# Fitting a nanobody to a PilZ domain

A phenylalanine on a strand of the target, a PilZ domain-containing protein from Gammaproteobacteria, lies where a hydrophobic patch meets a more polar surface.

Target sequence: MDNKREFRRSPLKVQLRIDHPVHGKMMVTTRDISESGVFVVIDDARSLLNIGEVFSGQVQGLPVEAPVVRLEVVRFEPSGVGLVFQHDA

Starting nanobody: ELQLVESGGGLVQAGGSLTVSCAASGSLDDMSTMGWSRQAPGKERELVAEILPFGLLNYADTVKGRFTISRDNAKNTLYLQMNSLKPEDTAMYYCAAKVRDPATGEYVEYWGQGTQVTVSG

Computed backbone of the complex, before any changes:
């Protein structure tokens, strides 16, 4: 069947720390999470970020320390920005 | 390809407990989503519980506090511990995983064949 459909995103709100190369450390809250990425709430995200940018992020507040991951900006919405997890070798 | 095989279903009295298991054949990383869905006769399939990237947990409201999802990475196995079972928990329980297919680079959803849980009252 169609394996390319968008999957359901889970509406989980967690704190994400972003280490942006220009803006420094930013603490943001997710709107939703899936296996491929996260959506984060940022006022006026278009003024701060560009499609294709890559930066580090780390989910906060878990019982064990989450791994630091690389995130790529892929879309904007009025309330924030969609990020996908970058795959490494 | 990832294969998922559920086991552990059966008949249990209301108020009882049961654990179902899902053995995965293949590599799964921490960024995969795995979970349980269920379908009772005449009803639509519904999400029960899932483990998201970073180990985040999401439960349906109808099972919060009674069910616990967990994963044993060494055995590549997903579990659902079901406590305080009710007749309305009767359903076929399906394991699912959403993973990036290393052959194509695309995200793909895999499903098991299901295991029946019947709660008698």
């Amino acid at each position: 069947m169609d394996n390319k459909r968008e999957f359901r995103r889970s509406p989980l709100k967690v704190q994400l720390r972003i280490d942006h190369p220009v803006h420094g450390k930013m603490m943001v809250t997710t709107r939703d999470i899936s296996e491929s990425g996260v959506f984060v709430v940022i006022d006026d995200a278009r003024s701060l970020l560009n499609i294709g940018e890559v930066f580090s992020g780390q989910v906060q507040g878990l019982p064990v320390e989450a791994p630091v991951v690389r995130l790529e900006v892929v879309r904007f919405e009025p309330s924030g920005v969609g990020l996908v997890f970058q795959h490494d070798a | 390809e990832l294969q998922l095989v559920e086991s552990g279903g059966g008949l249990v009295q209301a108020g009882g407990s049961l654990t179902v298991s899902c053995a995965a054949s293949g590599s799964l990383d921490d960024m995969s989503t795995m979970g349980w869905s269920r379908q009772a006769p005449g009803k639509e399939r519904e999400l029960v519980a899932e483990i998201l990237p970073f180990g985040l947990l999401n439960y349906a409201d109808t099972v919060k506090g009674r069910f616990t999802i967990s994963r044993d990475n060494a055995k590549n196995t997903l579990y659902l511990q079901m406590n305080s079972l009710k007749p309305e928990d009767t359903a076929m329980y399906y394991c699912a995983a959403k993973v990036r297919d290393p052959a194509t680079g695309e995200y793909v959803e895999y499903w098991g064949q299901g295991t029946q849980v019947t709660v008698s009252g």

All structures and binding effects here are predicted by computation, not measured in a laboratory. Numbering is sequential along each chain, rather than by antibody convention. Each trial edits the baseline, the best binder so far.

## The charged edge and the CDR1 contact

Binder Glu50 in CDR2 forms a salt bridge with target Arg8 and a hydrogen bond with Ser10, while CDR3's Arg100 and Glu109 touch target His87 and Phe7, respectively. What would Glu50→Tyr, Arg100→Asn and Glu109→Met do to binding? It would probably weaken greatly, so the baseline stays. No reliable pose emerges; losing the salt bridge is one possible cause.

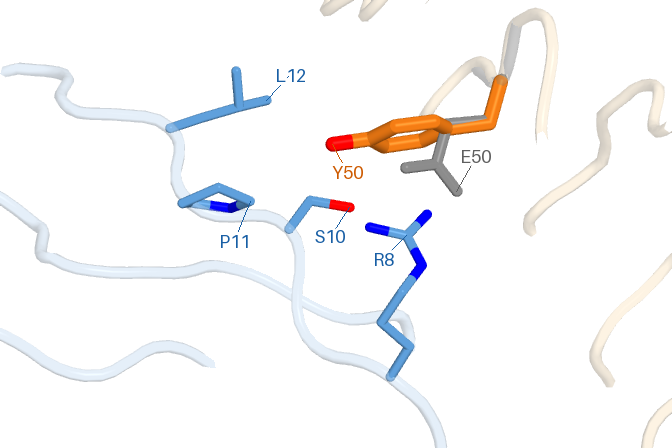
Glu50→Tyr overlaid on the earlier pose, with the old side chain gray, the new one orange, and target Arg8, Ser10, Pro11 and Leu12 blue. In every panel, a dashed line is a polar contact in that particular model; only those that persist from model to model count as bonds in the text.

Met31 in CDR1 rests on the target's strand phenylalanine, Phe85. Does Met31→Asn make a weaker binder? No, a stronger one is predicted, and it becomes the baseline. Asn31 lies against target Pro67 and Val69. Binder Lys98 gains a salt bridge to target Glu35, though binder Glu50 loses its hydrogen bond. The smaller side chain may let neighboring loops settle better.

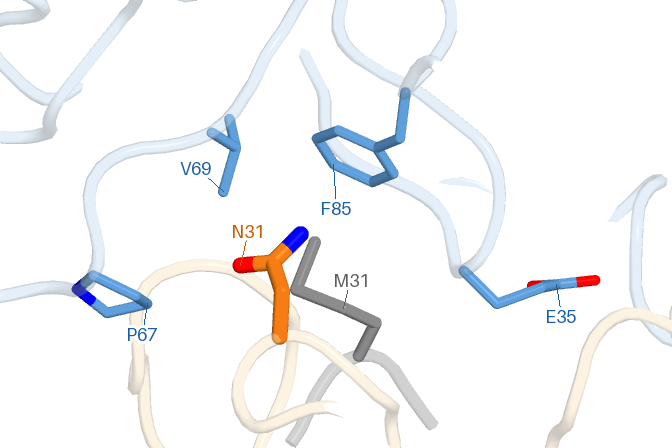
Met31→Asn beside target Glu35, Pro67, Val69 and Phe85.

## Around target Glu35 and His87

In CDR3, Arg100 touches target His87, Tyr107 hydrogen-bonds to His87 and the Glu35 backbone, and Glu109 now pairs with target Arg5. Do Arg100→Trp, Tyr107→Leu and Glu109→Ala reduce the binder's hold? Yes, the predicted hold is reduced, and the edits are dropped. The pose shifts, with Trp100 still on His87, Leu107 touching only Glu35, and Ala109 free. The lost polar bonds may be responsible.

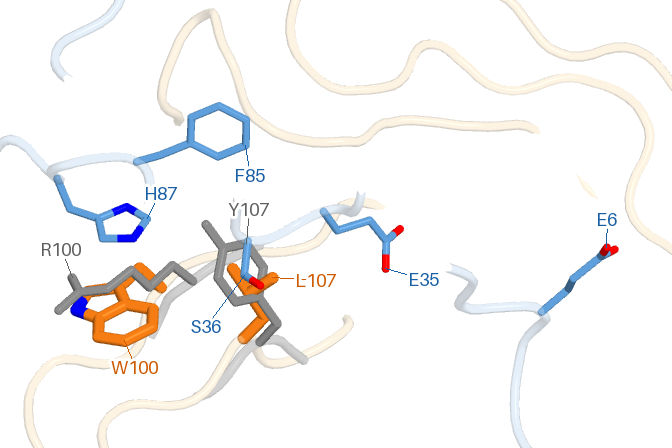
Tyr107→Leu and Arg100→Trp near target Glu35, Ser36 and His87.

Binder Pro53 in CDR2 nestles against target Ile33, Ser34, Glu35 and Phe85. Binder Asn31 meets Pro67 and Val69, and Glu109 pairs with Arg5. Would Asn31→Trp, Pro53→Asn and Glu109→Leu make a weaker binder? Yes, a far weaker one by prediction, leaving the baseline unchanged. No dependable pose is found. Crowding at 31 or loss of proline's rigidity could contribute.

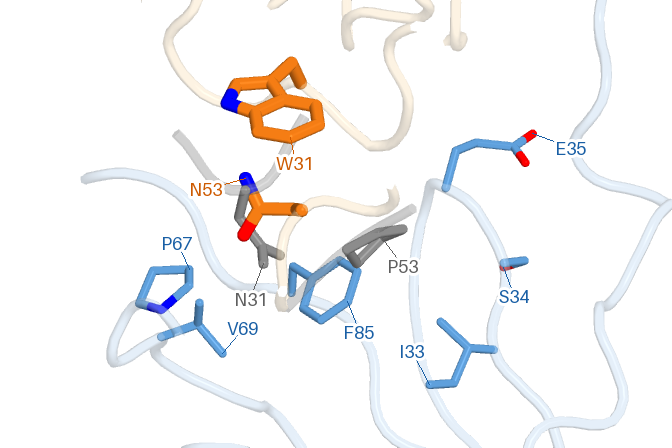
Pro53→Asn and Asn31→Trp overlaid on the earlier pose, near target Glu35, Pro67, Val69 and Phe85.

Asp30 in CDR1 grazes target Pro67; in CDR3, Arg100 meets His87 and Ala103 has no lasting partner. Is the variant with Asp30→Ser, Arg100→Tyr and Ala103→Arg predicted to be the better binder? Yes, predicted better, and all three carry forward. Their contacts stay the same, while binder Lys98 regains a contact with target Phe7. Tyrosine's ring may suit the histidine, but its contribution is not isolated.

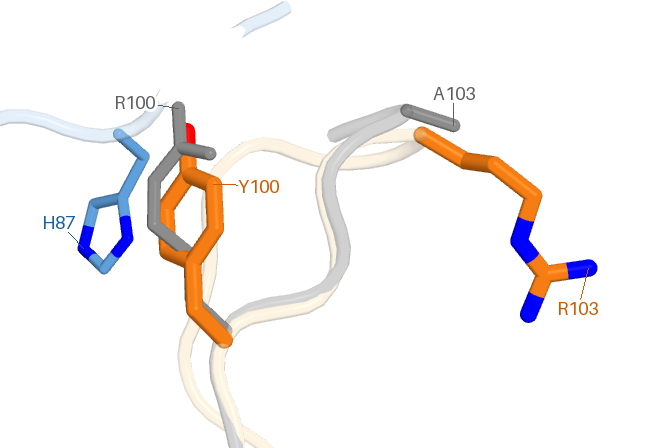
Arg100→Tyr and Ala103→Arg with target His87.

## The hydrophobic patch and the CDR3 face

Phe54 in CDR2 contacts target Leu16, Val59, Val69 and Phe85. Binder Tyr107 makes its hydrogen bonds, and Glu109 leans on target Phe7. Is binding enhanced by Phe54→Leu, Tyr107→Phe and Glu109→Arg? No, computed binding is diminished, and the baseline stands. Leu54 trades target Leu16 for Ile33 and Val38, Phe107 packs without hydrogen bonds, and Arg109 disengages. Any of these could contribute.

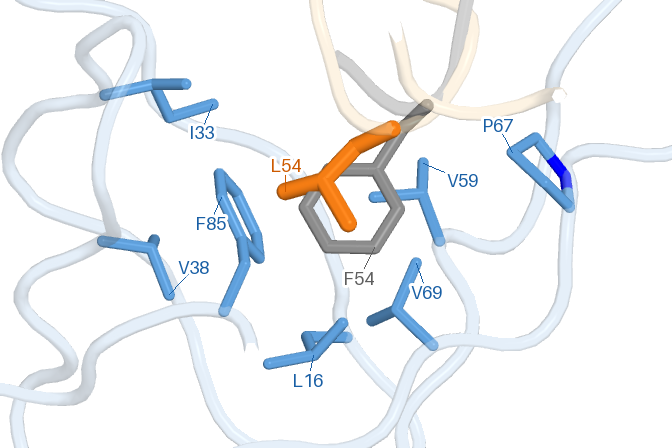
Phe54→Leu among target Leu16, Ile33, Val38, Val59, Val69 and Phe85.

Binder Pro53 and Tyr107 both lie against target Glu35, and Tyr100 against His87. Suppose Pro53→Leu, Tyr100→Trp and Tyr107→Arg were introduced: what would happen? Binding would probably weaken sharply, so none is kept. The binder cannot be placed with confidence, perhaps because two loops lose their fit at once.

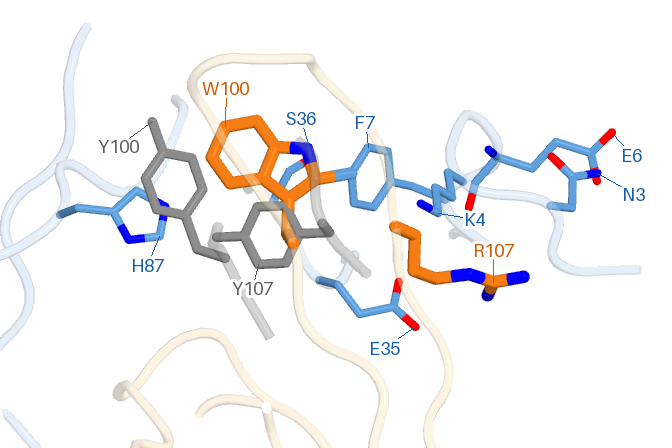
Tyr107→Arg and Tyr100→Trp near target Phe7, Glu35, Ser36 and His87.

In CDR3, Lys98 touches target Phe7 and Glu35, Tyr100 touches His87, and Glu109 touches Phe7. Do Lys98→Val, Tyr100→His and Glu109→Trp make a weaker binder? Yes, weaker in the model, and they are set aside. Val98 still meets Glu35, His100 meets His87, and Trp109 covers Arg5 and Phe7, but binder Tyr107 loses its bond to the Glu35 backbone. The added packing may not repay removing a positive charge beside that glutamate.

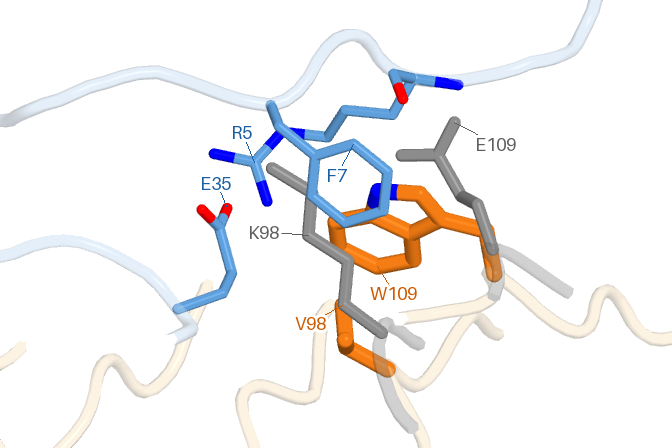
Glu109→Trp and Lys98→Val with target Arg5, Phe7 and Glu35.

Binder Tyr100 and Tyr107 share target His87, and Tyr107 also covers target Phe7, Glu35 and Ser36. Do Tyr100→Asn and Tyr107→Arg loosen the hold? Yes, the expected hold is looser, so both tyrosines stay. The binder adopts a different pose, with Asn100 at target Asp32 and Ser34, and Arg107 pairing with Asp32 close to the target's like-charged Arg31. The rings may help anchor the baseline's orientation.

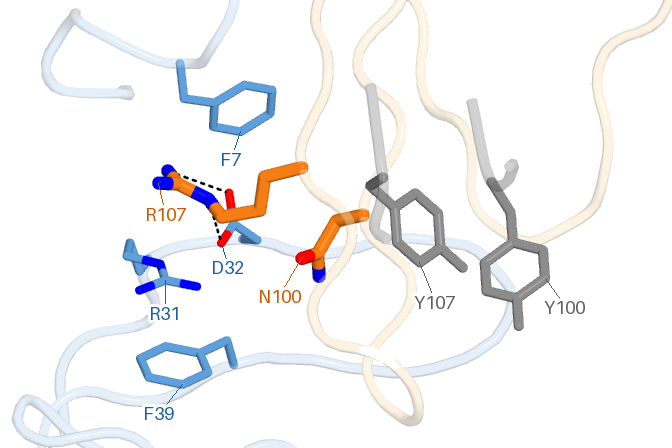
Tyr107→Arg and Tyr100→Asn, with the old binder overlaid on the new pose, near target Phe7, Arg31, Asp32 and Phe39.

Binder Phe54 still occupies the hydrophobic patch, reaching target Leu16. Would Phe54→Leu alone make a weaker binder? Yes, a weaker one is predicted, and the baseline holds. Leucine again exchanges Leu16 for Ile33 and Val38, and binder Lys98 leaves Phe7. In this setting, the larger ring may fill the patch better.

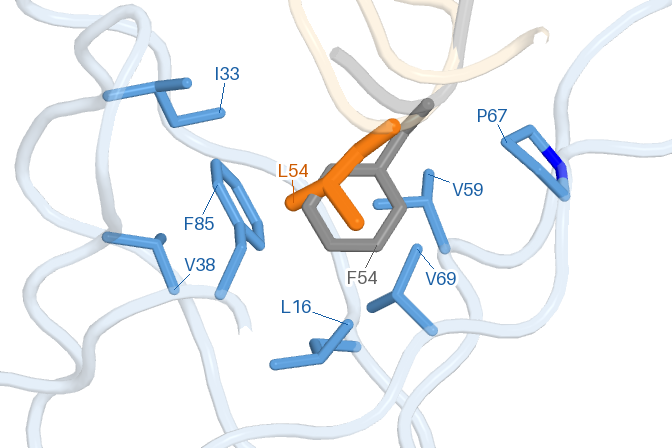
Phe54→Leu with target Leu16, Ile33, Val38, Val59, Val69 and Phe85.

Asp29 in CDR1 has no stable partner. In CDR2, Phe54 fills the patch and Leu56 touches target Leu12, Val14 and Leu62. Is the variant with Asp29→Glu, Phe54→Leu and Leu56→Ile predicted to bind better? Yes, and it becomes the baseline. Glu29 hydrogen-bonds to target His87 and the Asp88 backbone, despite Asp88's like charge. Leu54 packs as in the previous trial, and Ile56 gives up Val14. Binder Thr33 bonds to target Glu35, and binder Glu106 pairs with Arg5. Since Leu54 alone fares worse, its companions probably supply the gain, perhaps through glutamate's longer reach.

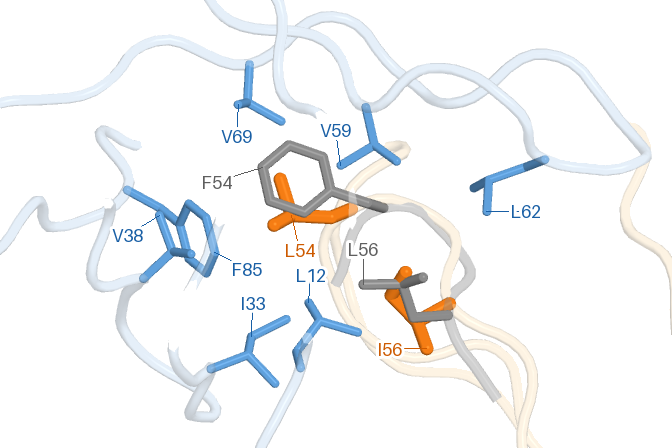
Phe54→Leu and Leu56→Ile among target Leu12, Ile33, Val38, Val59, Leu62, Val69 and Phe85.

Binder Tyr107 hydrogen-bonds to target Glu35 and His87, while its neighbor Val108 makes no sustained contact. Is binding enhanced by Tyr107→Phe and Val108→Ile? Yes, predicted binding is enhanced, and both are kept. Phe107 still covers target Phe7, Glu35, Ser36 and His87, and Ile108 remains unengaged. The hydrogen bonds appear dispensable, but the contacts do not explain the gain.

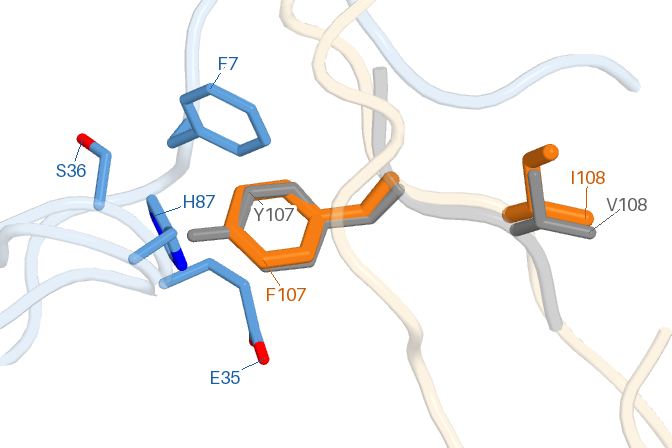
Tyr107→Phe and Val108→Ile with target Phe7, Glu35, Ser36 and His87.

## CDR1 and its neighboring loops

Binder Asn31 now touches only target Val69, and Phe107 spans the surface from Phe7 to His87. What would happen with Asn31→Ile and Phe107→Thr? Binding would likely fall steeply, so the baseline stays. No trustworthy pose results. Threonine may be too small to replace the ring, though isoleucine could also fit poorly.

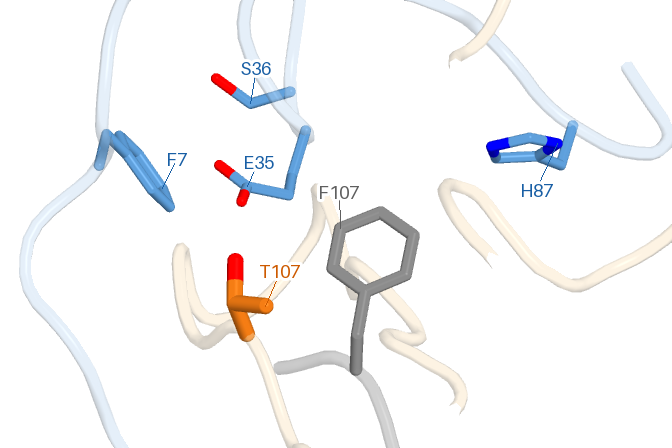
Phe107→Thr with target Phe7, Glu35, Ser36 and His87.

Binder Asn31 meets target Val69, Thr33 in CDR1 bonds to Glu35, and Ile56 rests on Leu12 and Leu62. Do Asn31→Ala, Thr33→Ile and Ile56→Val make a weaker binder? Yes, much weaker by computation, and they are discarded. The pose is uncertain; removing a hydroxyl while shortening two packing side chains is a plausible cause.

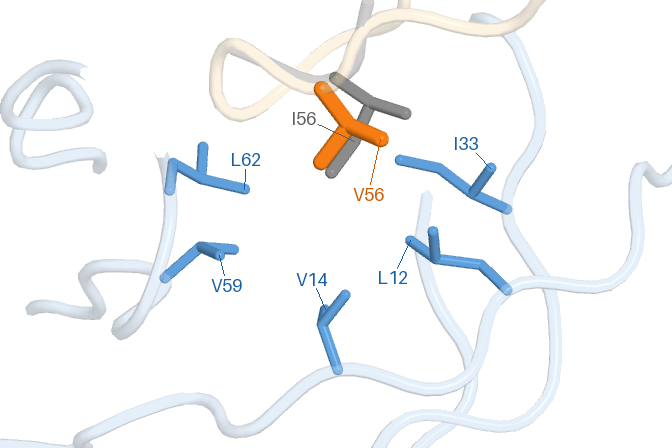
Ile56→Val near target Leu12, Val14 and Leu62.

With binder Asn31 on Val69 and Ile56 on the two target leucines, do Asn31→Tyr and Ile56→Phe reduce the hold? Yes, the predicted hold drops greatly, and neither is kept. No convincing arrangement emerges. One or both rings may be too bulky.

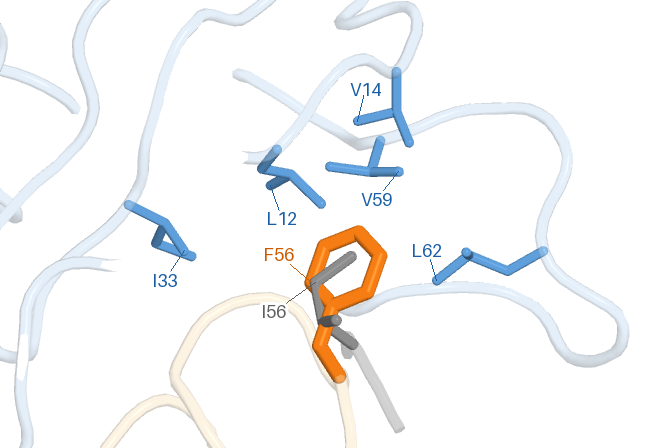
Ile56→Phe near target Leu12, Val14 and Leu62.

Binder Pro53 sits against target Glu35 and Phe85. Would Pro53→Arg make a weaker binder? Yes, a far weaker one is predicted, so proline stays. Arg53 touches Phe85 and bonds to the Glu35 backbone, but the pose shifts and binder Lys98 loses its salt bridge to Glu35. This lone edit suggests that a compact, rigid residue matters more here than an extra hydrogen bond.

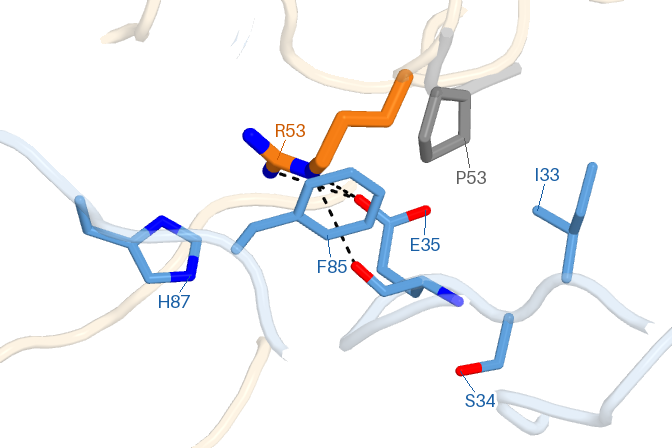
Pro53→Arg with target Ile33, Ser34, Glu35, Phe85 and His87.

Binder Asn31 contacts Val69, while Thr33 and Phe107 both meet target Glu35. Is the variant with Asn31→Met, Thr33→Asp and Phe107→Tyr predicted to be better? No, predicted far worse, and the baseline remains. There is no reliable pose. Methionine and tyrosine both occur in earlier baselines, so repulsion between Asp33 and Glu35 is the leading suspect, though untested alone.

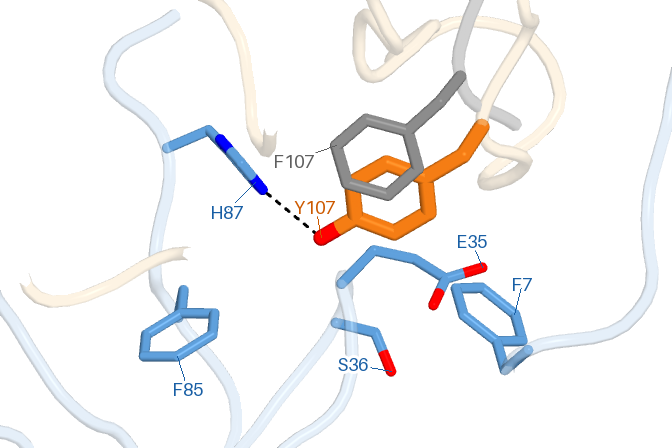
Phe107→Tyr with target Phe7, Glu35, Ser36, Phe85 and His87.

## The whole interface

The best design, predicted to bind far better than the start, carries Asp29→Glu, Asp30→Ser, Met31→Asn, Phe54→Leu, Leu56→Ile, Arg100→Tyr, Ala103→Arg, Tyr107→Phe and Val108→Ile. Its interface is modelled with confidence.

Final sequence: ELQLVESGGGLVQAGGSLTVSCAASGSLESNSTMGWSRQAPGKERELVAEILPLGILNYADTVKGRFTISRDNAKNTLYLQMNSLKPEDTAMYYCAAKVYDPRTGEFIEYWGQGTQVTVSG

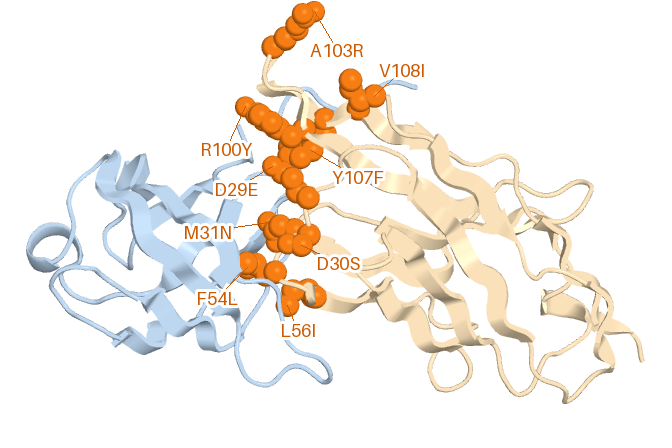
The final complex, target pale blue and binder pale orange, with side chains that differ from the start as orange spheres.

The predictions favor a hydrophobic CDR2, with proline at 53 against target Phe85, a nonpolar side chain at 54 among the target's valines, and an aliphatic one at 56 on Leu12 and Leu62. Leucine at 54 comes out ahead only alongside Glu29 and Ile56.

In CDR3 they favor aromatic rings, at 100 on target His87 and at 107 across Phe7, Glu35, Ser36 and His87. Polar binder residues complete the fit: Lys98 and Thr33 engage target Glu35, Glu29 reaches His87 and the Asp88 backbone, and a modest asparagine at 31 sits by Val69.

The predictions argue against replacing Pro53, removing the ring at 107, putting large rings at 31, or stripping target Glu35 of its polar partners. Apart from Pro53→Arg, these cautions rest on combined edits.